The target is ferrous iron transport protein A, from Pseudomonadota.

Target sequence: MRSLASLKAGQTGTVSGFTREDIVTQRLMQLGVLEGATVDVVRRAPAGDPIEIRILGYMLSLRTAEAETILIDPLDPT

Starting nanobody, numbered sequentially along the chain: DVQLVESGGGLVQPGGSLRLSCAASGDTSSIVIMGWYRQAPGKQRELVATIVNEVNIYYADSVKGRFTISRDNAKNTVYLQMNSLRPEDTAVYYCNAVGVYEDVGITDYWGQGTLVTVSS

Predicted structure:
């Protein structure tokens, strides 16, 4: 499994879980970052942080530390 | 604006059941996510369950297999069926809704809470 932080702009993955459970990951779950949800990485800032994702039809801006807590199953590119 | 009204809390013995309801009223057309949180005295508020649709549902590990969240799309109402209740489930339970709006972005709504007490 890879974290959301490892995806490039334009890539998509499915949330498979979290590296830990704390107030940060609970907030992400509140905003719809749930196991089974599809996440599209829309862009990354020039310094690589923040990371803009699309989920449930809306945009979230994540810091790298937050994106590292989100485990992803990347979609098959073929 | 959106208002959330919780109901169904009360006093119950260990092993008992309660069903919480949360009805959303007002401008509910943009509500995407609903969920339940709880806060025990002296503790931080924690996520219990959240629901987007019939397939995107989360439960905290401490409640899996005992609690079931469901949503009535037509009524903008979310339910939490709580079975096999334990004293550690004692808390104020809060309903939460998340609305997505093009002109303002994301807005959180919270109910005022309903108390669930499970006597040991």
């Amino acid at each position: 499994m890879r974290s959301l932080a490892s995806l490039k702009a334009g890539q998509t993955g499915t949330v498979s879980g979290f590296t830990r459970e704390d107030i940060v990951t609970q907030r992400l779950m509140q905003l719809g970052v749930l196991e089974g949800a599809t996440v599209d990485v829309v862009r990354r800032a020039p310094a690589g942080d923040p990371i803009e994702i699309r989920i449930l039809g809306y945009m979230l801006s994540l810091r790298t530390a937050e994106a590292e807590t989100i485990l992803i199953d990347p979609l098959d590119p073929t | 604006d959106v208002q959330l009204v919780e109901s169904g809390g009360g006093l119950v013995q260990p092993g008992g059941s309660l069903r919480l309801s949360c009805a959303a009223s007002g401008d509910t057309s943009s509500i995407v996510i609903m969920g339940w949180y709880r806060q025990a005295p002296g503790k931080q508020r924690e996520l219990v369950a959240t629901i987007v649709n019939e397939v995107n549902i989360y439960y905290a590990d401490s409640v899996k297999g005992r609690f079931t969240i469901s949503r009535d799309n037509a009524k903008n109402t979310v339910y939490l069926q709580m079975n096999s209740l334990r004293p550690e489930d004692t808390a104020v339970y809060y309903c939460n809704a998340v609305g997505v709006y093009e002109d303002v972005g994301i807005t959180d709504y919270w109910g005022q809470g309903t108390l669930v007490t499970v006597s040991s």

All the structures and binding effects here come from computation, not from measurement.

The first variant is I33V+N96Y, with one replacement in CDR1 and one in CDR3. The starting nanobody has no reliable placement on the target, so neither old residue has contacts to describe. Predicted binding is stronger, and this variant becomes the parent, the design on which further replacements are made. V33 now rests against target L31 and Y96 against target Q30, neighbors on a helix. A compact hydrophobic side chain plausibly suits the leucine, and an aromatic ring offers the glutamine a broad surface, though either replacement could be responsible for the gain.

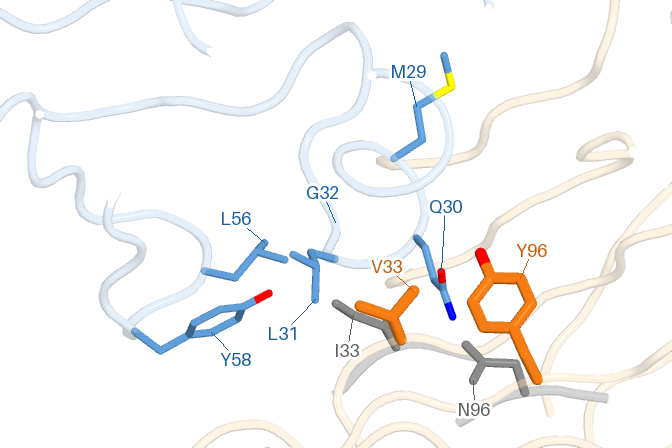
I33V+N96Y near target Q30 and L31, with old side chains in gray, new ones in orange and target residues in blue. In every panel, a dashed line is a polar contact in that particular model; the discussion ignores those that don't recur across predictions.

N56V+Y58R changes CDR2. In the parent, N56 grazes the target from L34 to A37, while binder Y58 hydrogen bonds to target E21 and lies against M29. Predicted binding is far weaker, and the nanobody no longer has a dependable position. Arginine might seem a natural partner for E21, but it lacks the ring that covers M29. That loss may matter, as may the branched valine at 56.

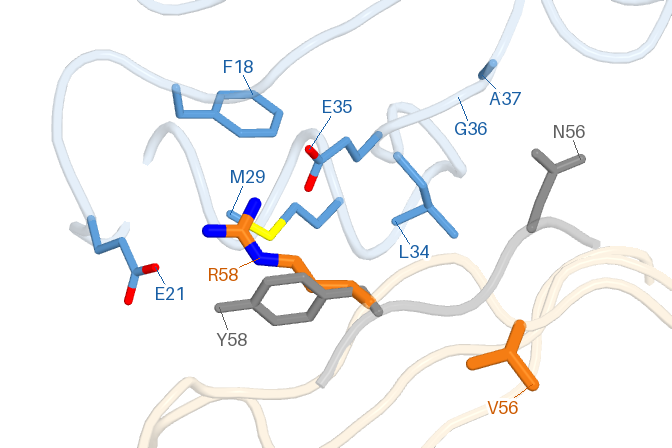
N56V+Y58R laid onto the parent's pose, near target E21, M29 and L34 to A37.

Y96R+V100I alters two CDR3 residues: Y96, which meets target Q30, and V100, which meets target Y58. The result is much weaker predicted binding, with no convincing arrangement of the complex. Exchanging a ring for a flexible, charged chain is the more drastic move and the likelier cause, although the extra bulk at 100 cannot be excluded.

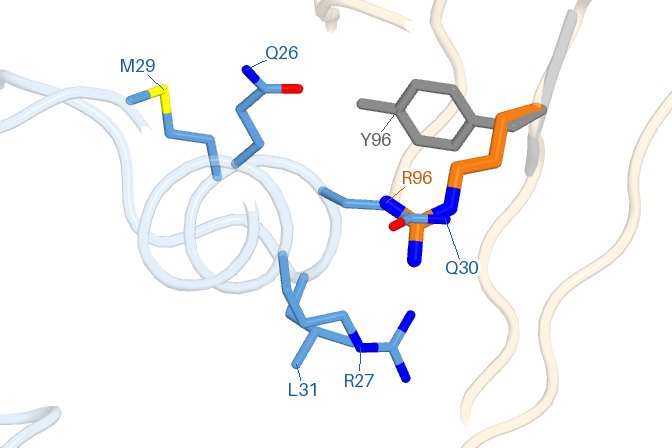
Y96R superimposed on the parent's pose, beside target Q26, R27 and Q30.

N56L, on its own, replaces the asparagine that skims target L34, E35, G36 and A37. Predicted binding is about the same, so the parent stays. The leucine settles against target L34, G36 and A37, and binder Y58 also reaches L34. This largely nonpolar patch appears to accept a hydrophobic side chain, but the added contact brings no clear benefit.

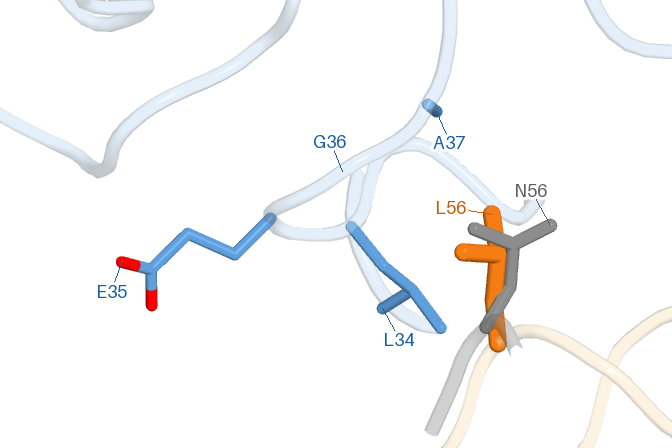
N56L beside target L34, E35, G36 and A37.

In V32T+Y58N, the binder's V32 in CDR1 starts out against target Y58, and the binder's own Y58 engages target E21 and M29. Predicted binding becomes far weaker, and the variant cannot be placed with confidence. Threonine puts a hydroxyl where valine has a methyl, and asparagine is much shorter than tyrosine. Both remove nonpolar surface from the interface, so either could be to blame.

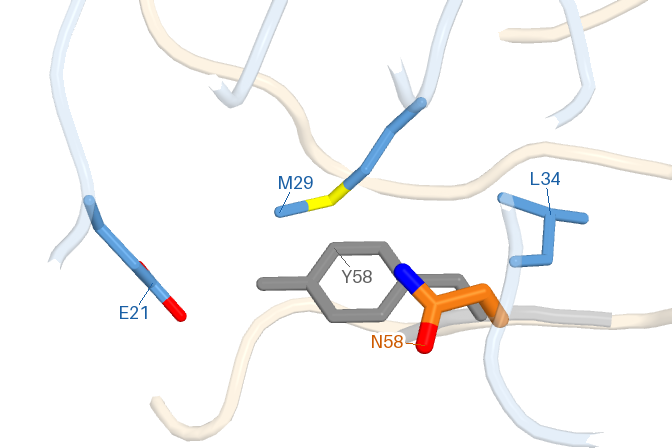
Y58N laid onto the parent's pose, with target E21, M29 and L34.

I57V+Y58V+D108E involves three binder residues. I57 brushes target L34, Y58 contacts target E21 and M29, and D108 in CDR3 forms a salt bridge with target R27. Together the replacements give far weaker predicted binding and no trustworthy pose. Valine at 58 may be too short to reach M29, and glutamate at 108 keeps the charge but may misplace it. Their effects cannot be separated from each other or from I57V.

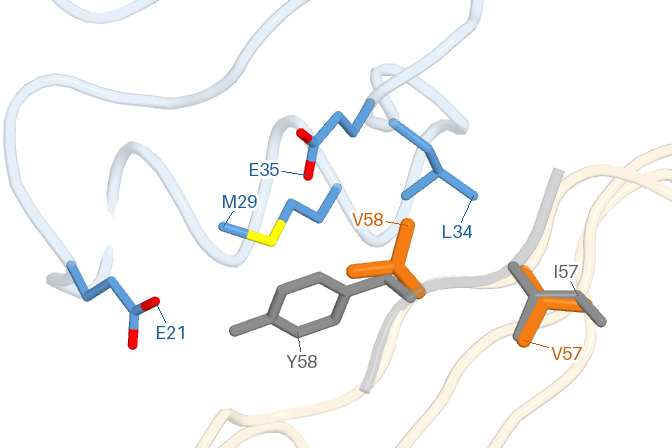
I57V+Y58V overlaid on the parent's pose, near target E21, M29, L34 and E35.

V52A shortens a CDR2 side chain that sits against target L56. Predicted binding is stronger, making this the new parent. A52 still touches that leucine, and its neighbors gain contacts: binder T50 meets target M29, while N56 lies against target L34 and hydrogen bonds to the backbone of E35. The smaller residue probably lets CDR2 settle closer, so that the benefit appears elsewhere along the loop.

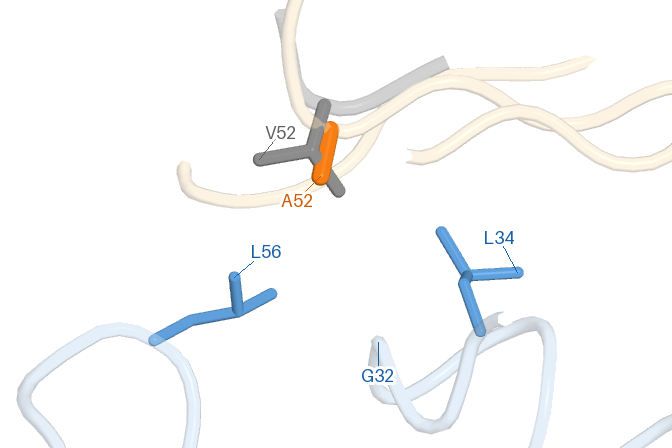
V52A with target G32, L34 and L56.

V32L+I106L puts leucine at two positions that touch target Y58, with I106 in CDR3 also touching target L31. This time predicted binding is weaker. Both leucines keep the old partners, but binder A52 loses its contact with target L56. The added bulk at 32 or the altered branching at 106 may nudge the nanobody out of its close fit.

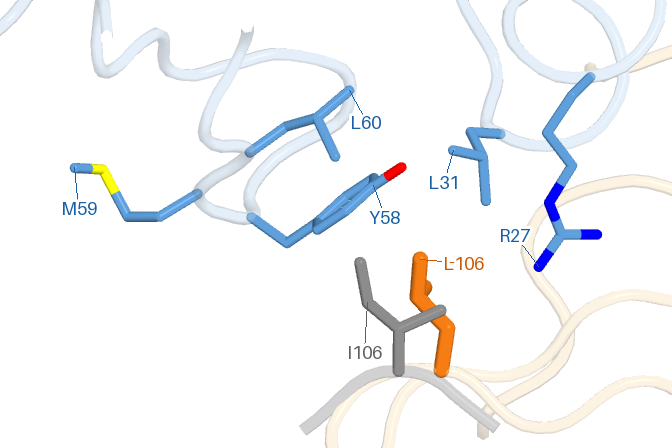
I106L among target L31, Y58, M59 and L60.

Y96F+I106L pairs the same replacement of I106, next to target L31 and Y58, with removal of the hydroxyl from the ring on target Q30. Predicted binding is essentially unchanged, and the parent is kept. Both new residues retain those partners, while binder W110 gains contact with target Q30 and T50 loses target M29. The hydroxyl at 96 therefore looks dispensable. Since I106L is tolerated here, V32L is the likelier source of the previous loss.

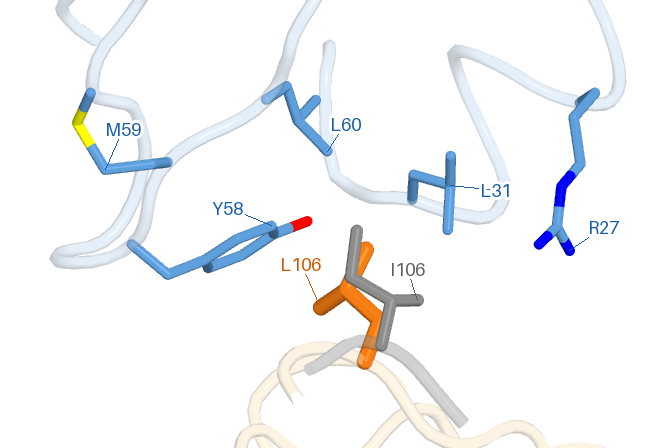
I106L with target R27, L31 and Y58.

N56D+Y96M changes the asparagine that now touches target L34 and A37 and bonds to the E35 backbone, along with the tyrosine on target Q30. Predicted binding is much weaker, leaving no reliable model of the contacts. Aspartate brings a negative charge near E35 and cannot donate a hydrogen bond as asparagine can. Methionine gives up the flat ring at 96, so both replacements are plausible causes.

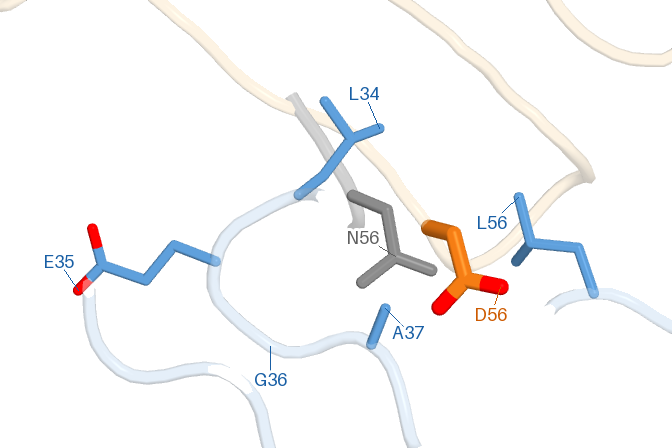
N56D near target L34, E35, G36 and A37.

Y58F removes the binder hydroxyl that bonds to target E21, leaving the ring that lies on M29. There is no real change in predicted binding, and the replacement is not carried forward. F58 keeps the M29 contact without the hydrogen bond, which suggests that the bond contributes little. Polar groups at a protein surface can often bond just as well to water.

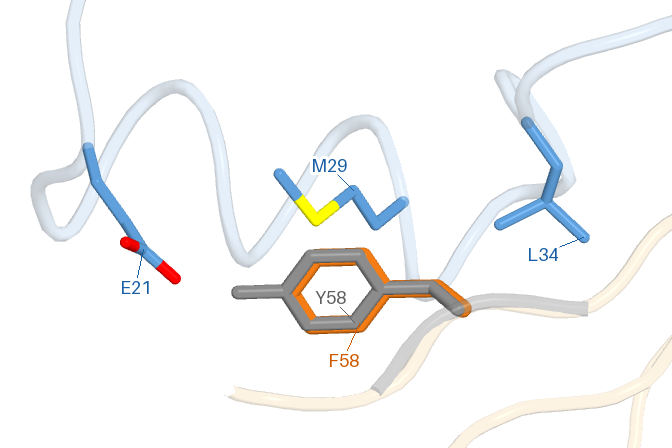
Y58F beside target E21, M29 and L34.

N56L+V98I combines CDR2 and CDR3 replacements. N56 contacts target L34, A37 and the E35 backbone, whereas V98 only just reaches target Q30 and L31. Predicted binding comes out stronger, and the variant takes over as parent. Binder L56 covers target L34, G36 and A37, and I98 sits firmly against Q30 and L31. Meanwhile, binder T50 loses target M29 and binder Y58 loses its bond to E21. Isoleucine's extra carbon may fill a gap beside the helix. N56L made little difference alone, which points toward I98, but that was in a different parent.

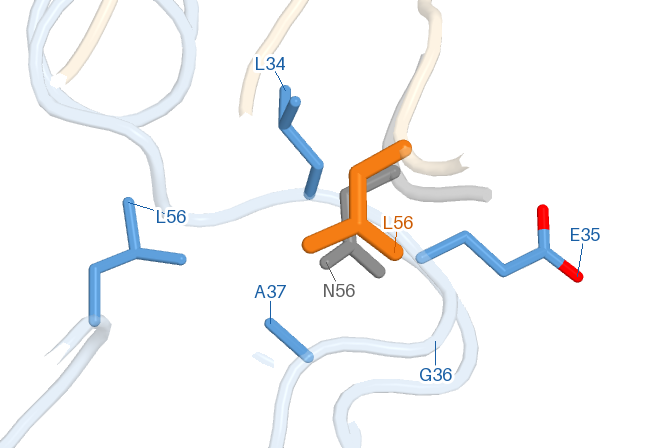
N56L with target L34, G36, A37 and L56.

Y58Q replaces the binder ring resting on target M29 with a flexible amide. Predicted binding holds level, so the parent keeps its tyrosine. Q58 touches target M29, L34 and E35, and hydrogen bonds to both the side chain and backbone of E35. These interactions may compensate for the missing ring. In this parent at least, position 58 seems to need reach more than aromatic character.

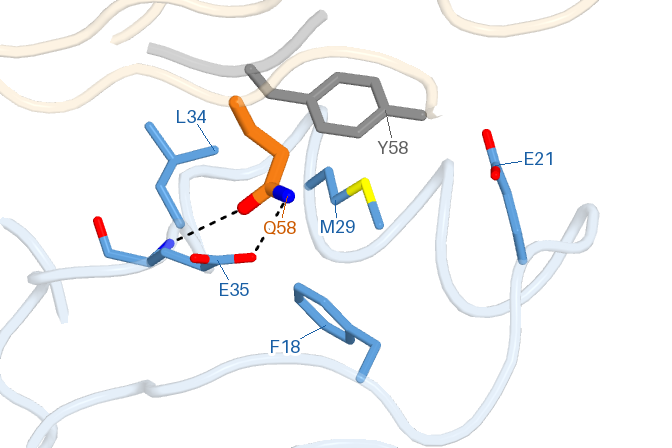
Y58Q near target M29, L34 and E35.

V33N puts a polar residue where the CDR1 valine lightly touches target Q30, L31, G32 and L56. Weaker predicted binding follows, even though N33 hydrogen bonds to the target backbone at M29 and Q30. An amide must shed water to enter this rather nonpolar spot, and the new bonds may not repay that cost.

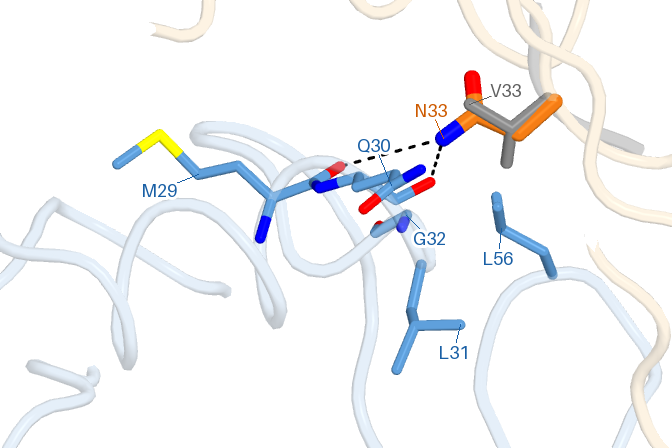
V33N beside target M29, Q30, L31 and G32.

In V55T+G99A+I106Q, neither V55 in CDR2 nor G99 in CDR3 has a consistent target contact, while I106 lies against target L31 and Y58. Predicted binding is stronger, and all three replacements pass into the parent. T55 and A99 still have no regular partner, Q106 keeps only target Y58, and binder L56 loses target L34. The contacts do not explain the gain. Alanine might stiffen CDR3, or the polar residues might suit exposed positions, but no replacement can be singled out.

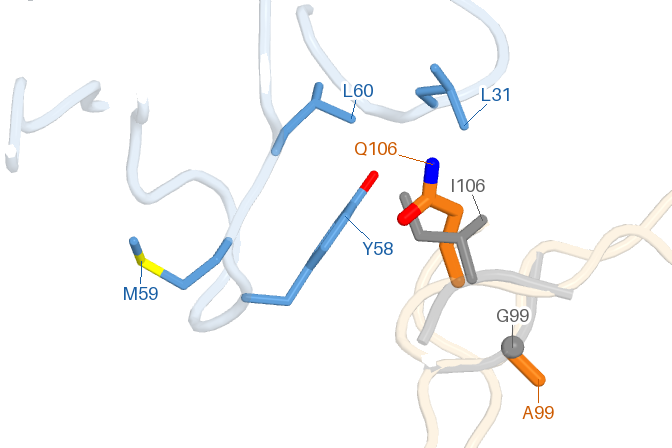
G99A+I106Q with target L31, Y58, M59 and L60.

V100K+D103P+T107D lies entirely within CDR3, where V100 touches target Y58 and the other two residues make no lasting contact. Predicted binding stays about where it was, and the parent is retained. K100 still meets target Y58, probably through the nonpolar stem of its side chain, and P103 grazes target M59. Binder V104 gains target M59 and L60, and G105 forms a backbone-to-backbone hydrogen bond with M59. The cost of reshaping the loop may offset these additions.

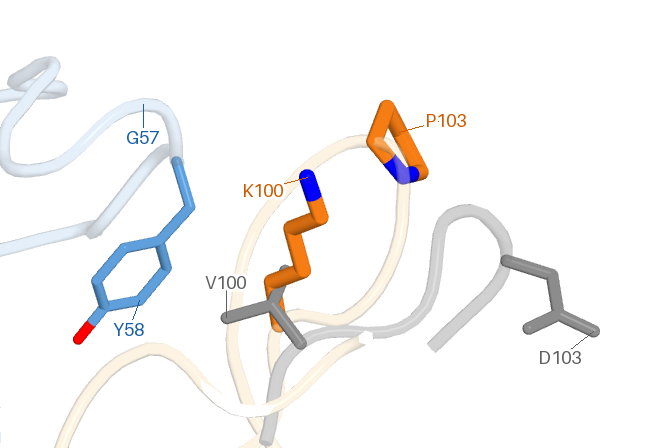
V100K+D103P near target G57 and Y58.

V33L+D108L enlarges the valine that skims target Q30 to G32 and L56, and replaces the aspartate paired with target R27. The pair makes predicted binding weaker. L33 meets target G32, L108 meets Q30, and binder Y96 gains a bond to the Q30 backbone. However, the salt bridge is gone, binder I98 loses Q30 and L31, and W110 loses Q30. The missing charge pair, crowding at 33, or both may unsettle the fit along the helix.

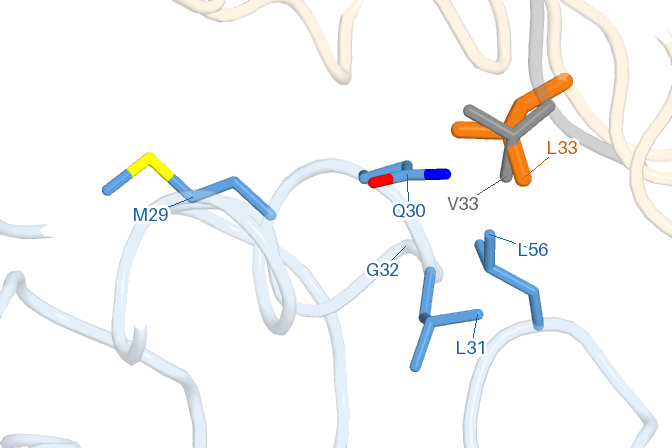
V33L with target Q30, L31, G32 and L56.

Y96R, now alone, replaces the ring lying against target Q30. Predicted binding is far weaker. R96 still touches Q30 and even hydrogen bonds to it, but I98 loses that residue, and framework L47 loses both its packing and its backbone hydrogen bond with target Q26. The ring probably helps seat the helix against the surrounding binder residues in a way arginine cannot. This replacement could also account for the earlier result with Y96R+V100I.

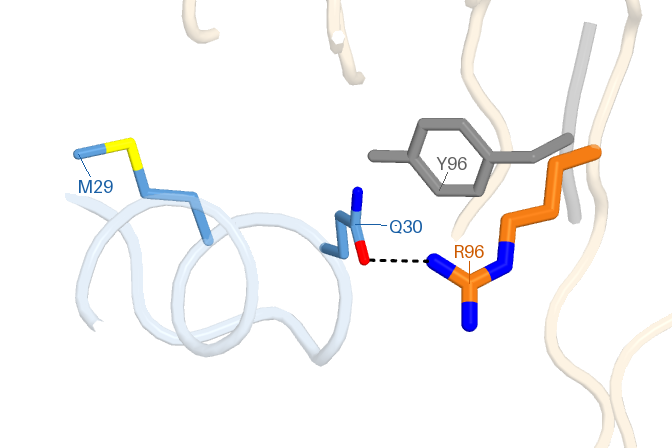
Y96R beside target M29 and Q30.

The best design overall is the parent produced by V55T+G99A+I106Q, which carries I33V+V52A+V55T+N56L+N96Y+V98I+G99A+I106Q relative to the start. Its predicted binding is far stronger than that of the starting nanobody, with moderate confidence in the modelled interface.

Final sequence: DVQLVESGGGLVQPGGSLRLSCAASGDTSSIVVMGWYRQAPGKQRELVATIANETLIYYADSVKGRFTISRDNAKNTVYLQMNSLRPEDTAVYYCYAIAVYEDVGQTDYWGQGTLVTVSS

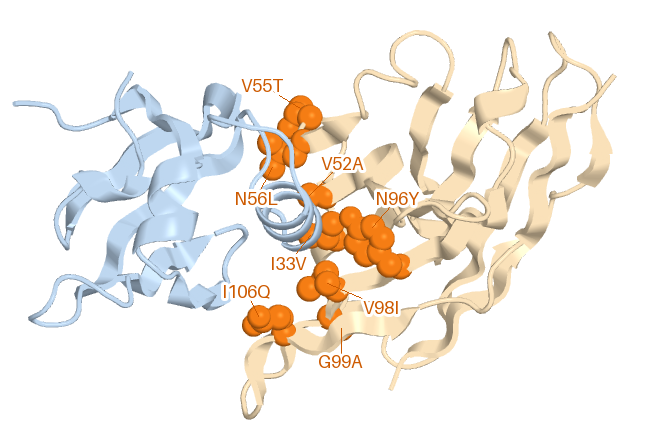
The whole final complex, with the target in pale blue, the binder in pale orange and side chains that differ from the start as orange spheres.

The predictions favor a binder that fits closely around the target helix from Q26 to L31. Target Q30 is central, surrounded by binder Y37, Y96, I98 and W110, with Y37 supplying a hydrogen bond. Position 96 does best with an aromatic ring, either tyrosine or phenylalanine, and isoleucine suits 98. Along the same helix, binder L47 holds target Q26 and D108 pairs with R27, so both look worth keeping. Binder position 58 appears to need enough length to reach target M29, which tyrosine, phenylalanine and glutamine all provide.

Around that core, the models prefer small nonpolar residues: valine at 33 and alanine at 52. Leucine at binder position 56 fits over target G36 and A37, while binder V32, V100 and Q106 gather around target Y58.

The clearest things to avoid are arginine at 96 and asparagine at 33. Short side chains or arginine at 58, aspartate at 56, methionine at 96, leucine at 32 or 33, and replacement of D108 are also suspect, though they appear only in combinations. Extra hydrogen bonds do not by themselves strengthen predicted binding here, and they are a poor trade when they come at the expense of packing around target Q30.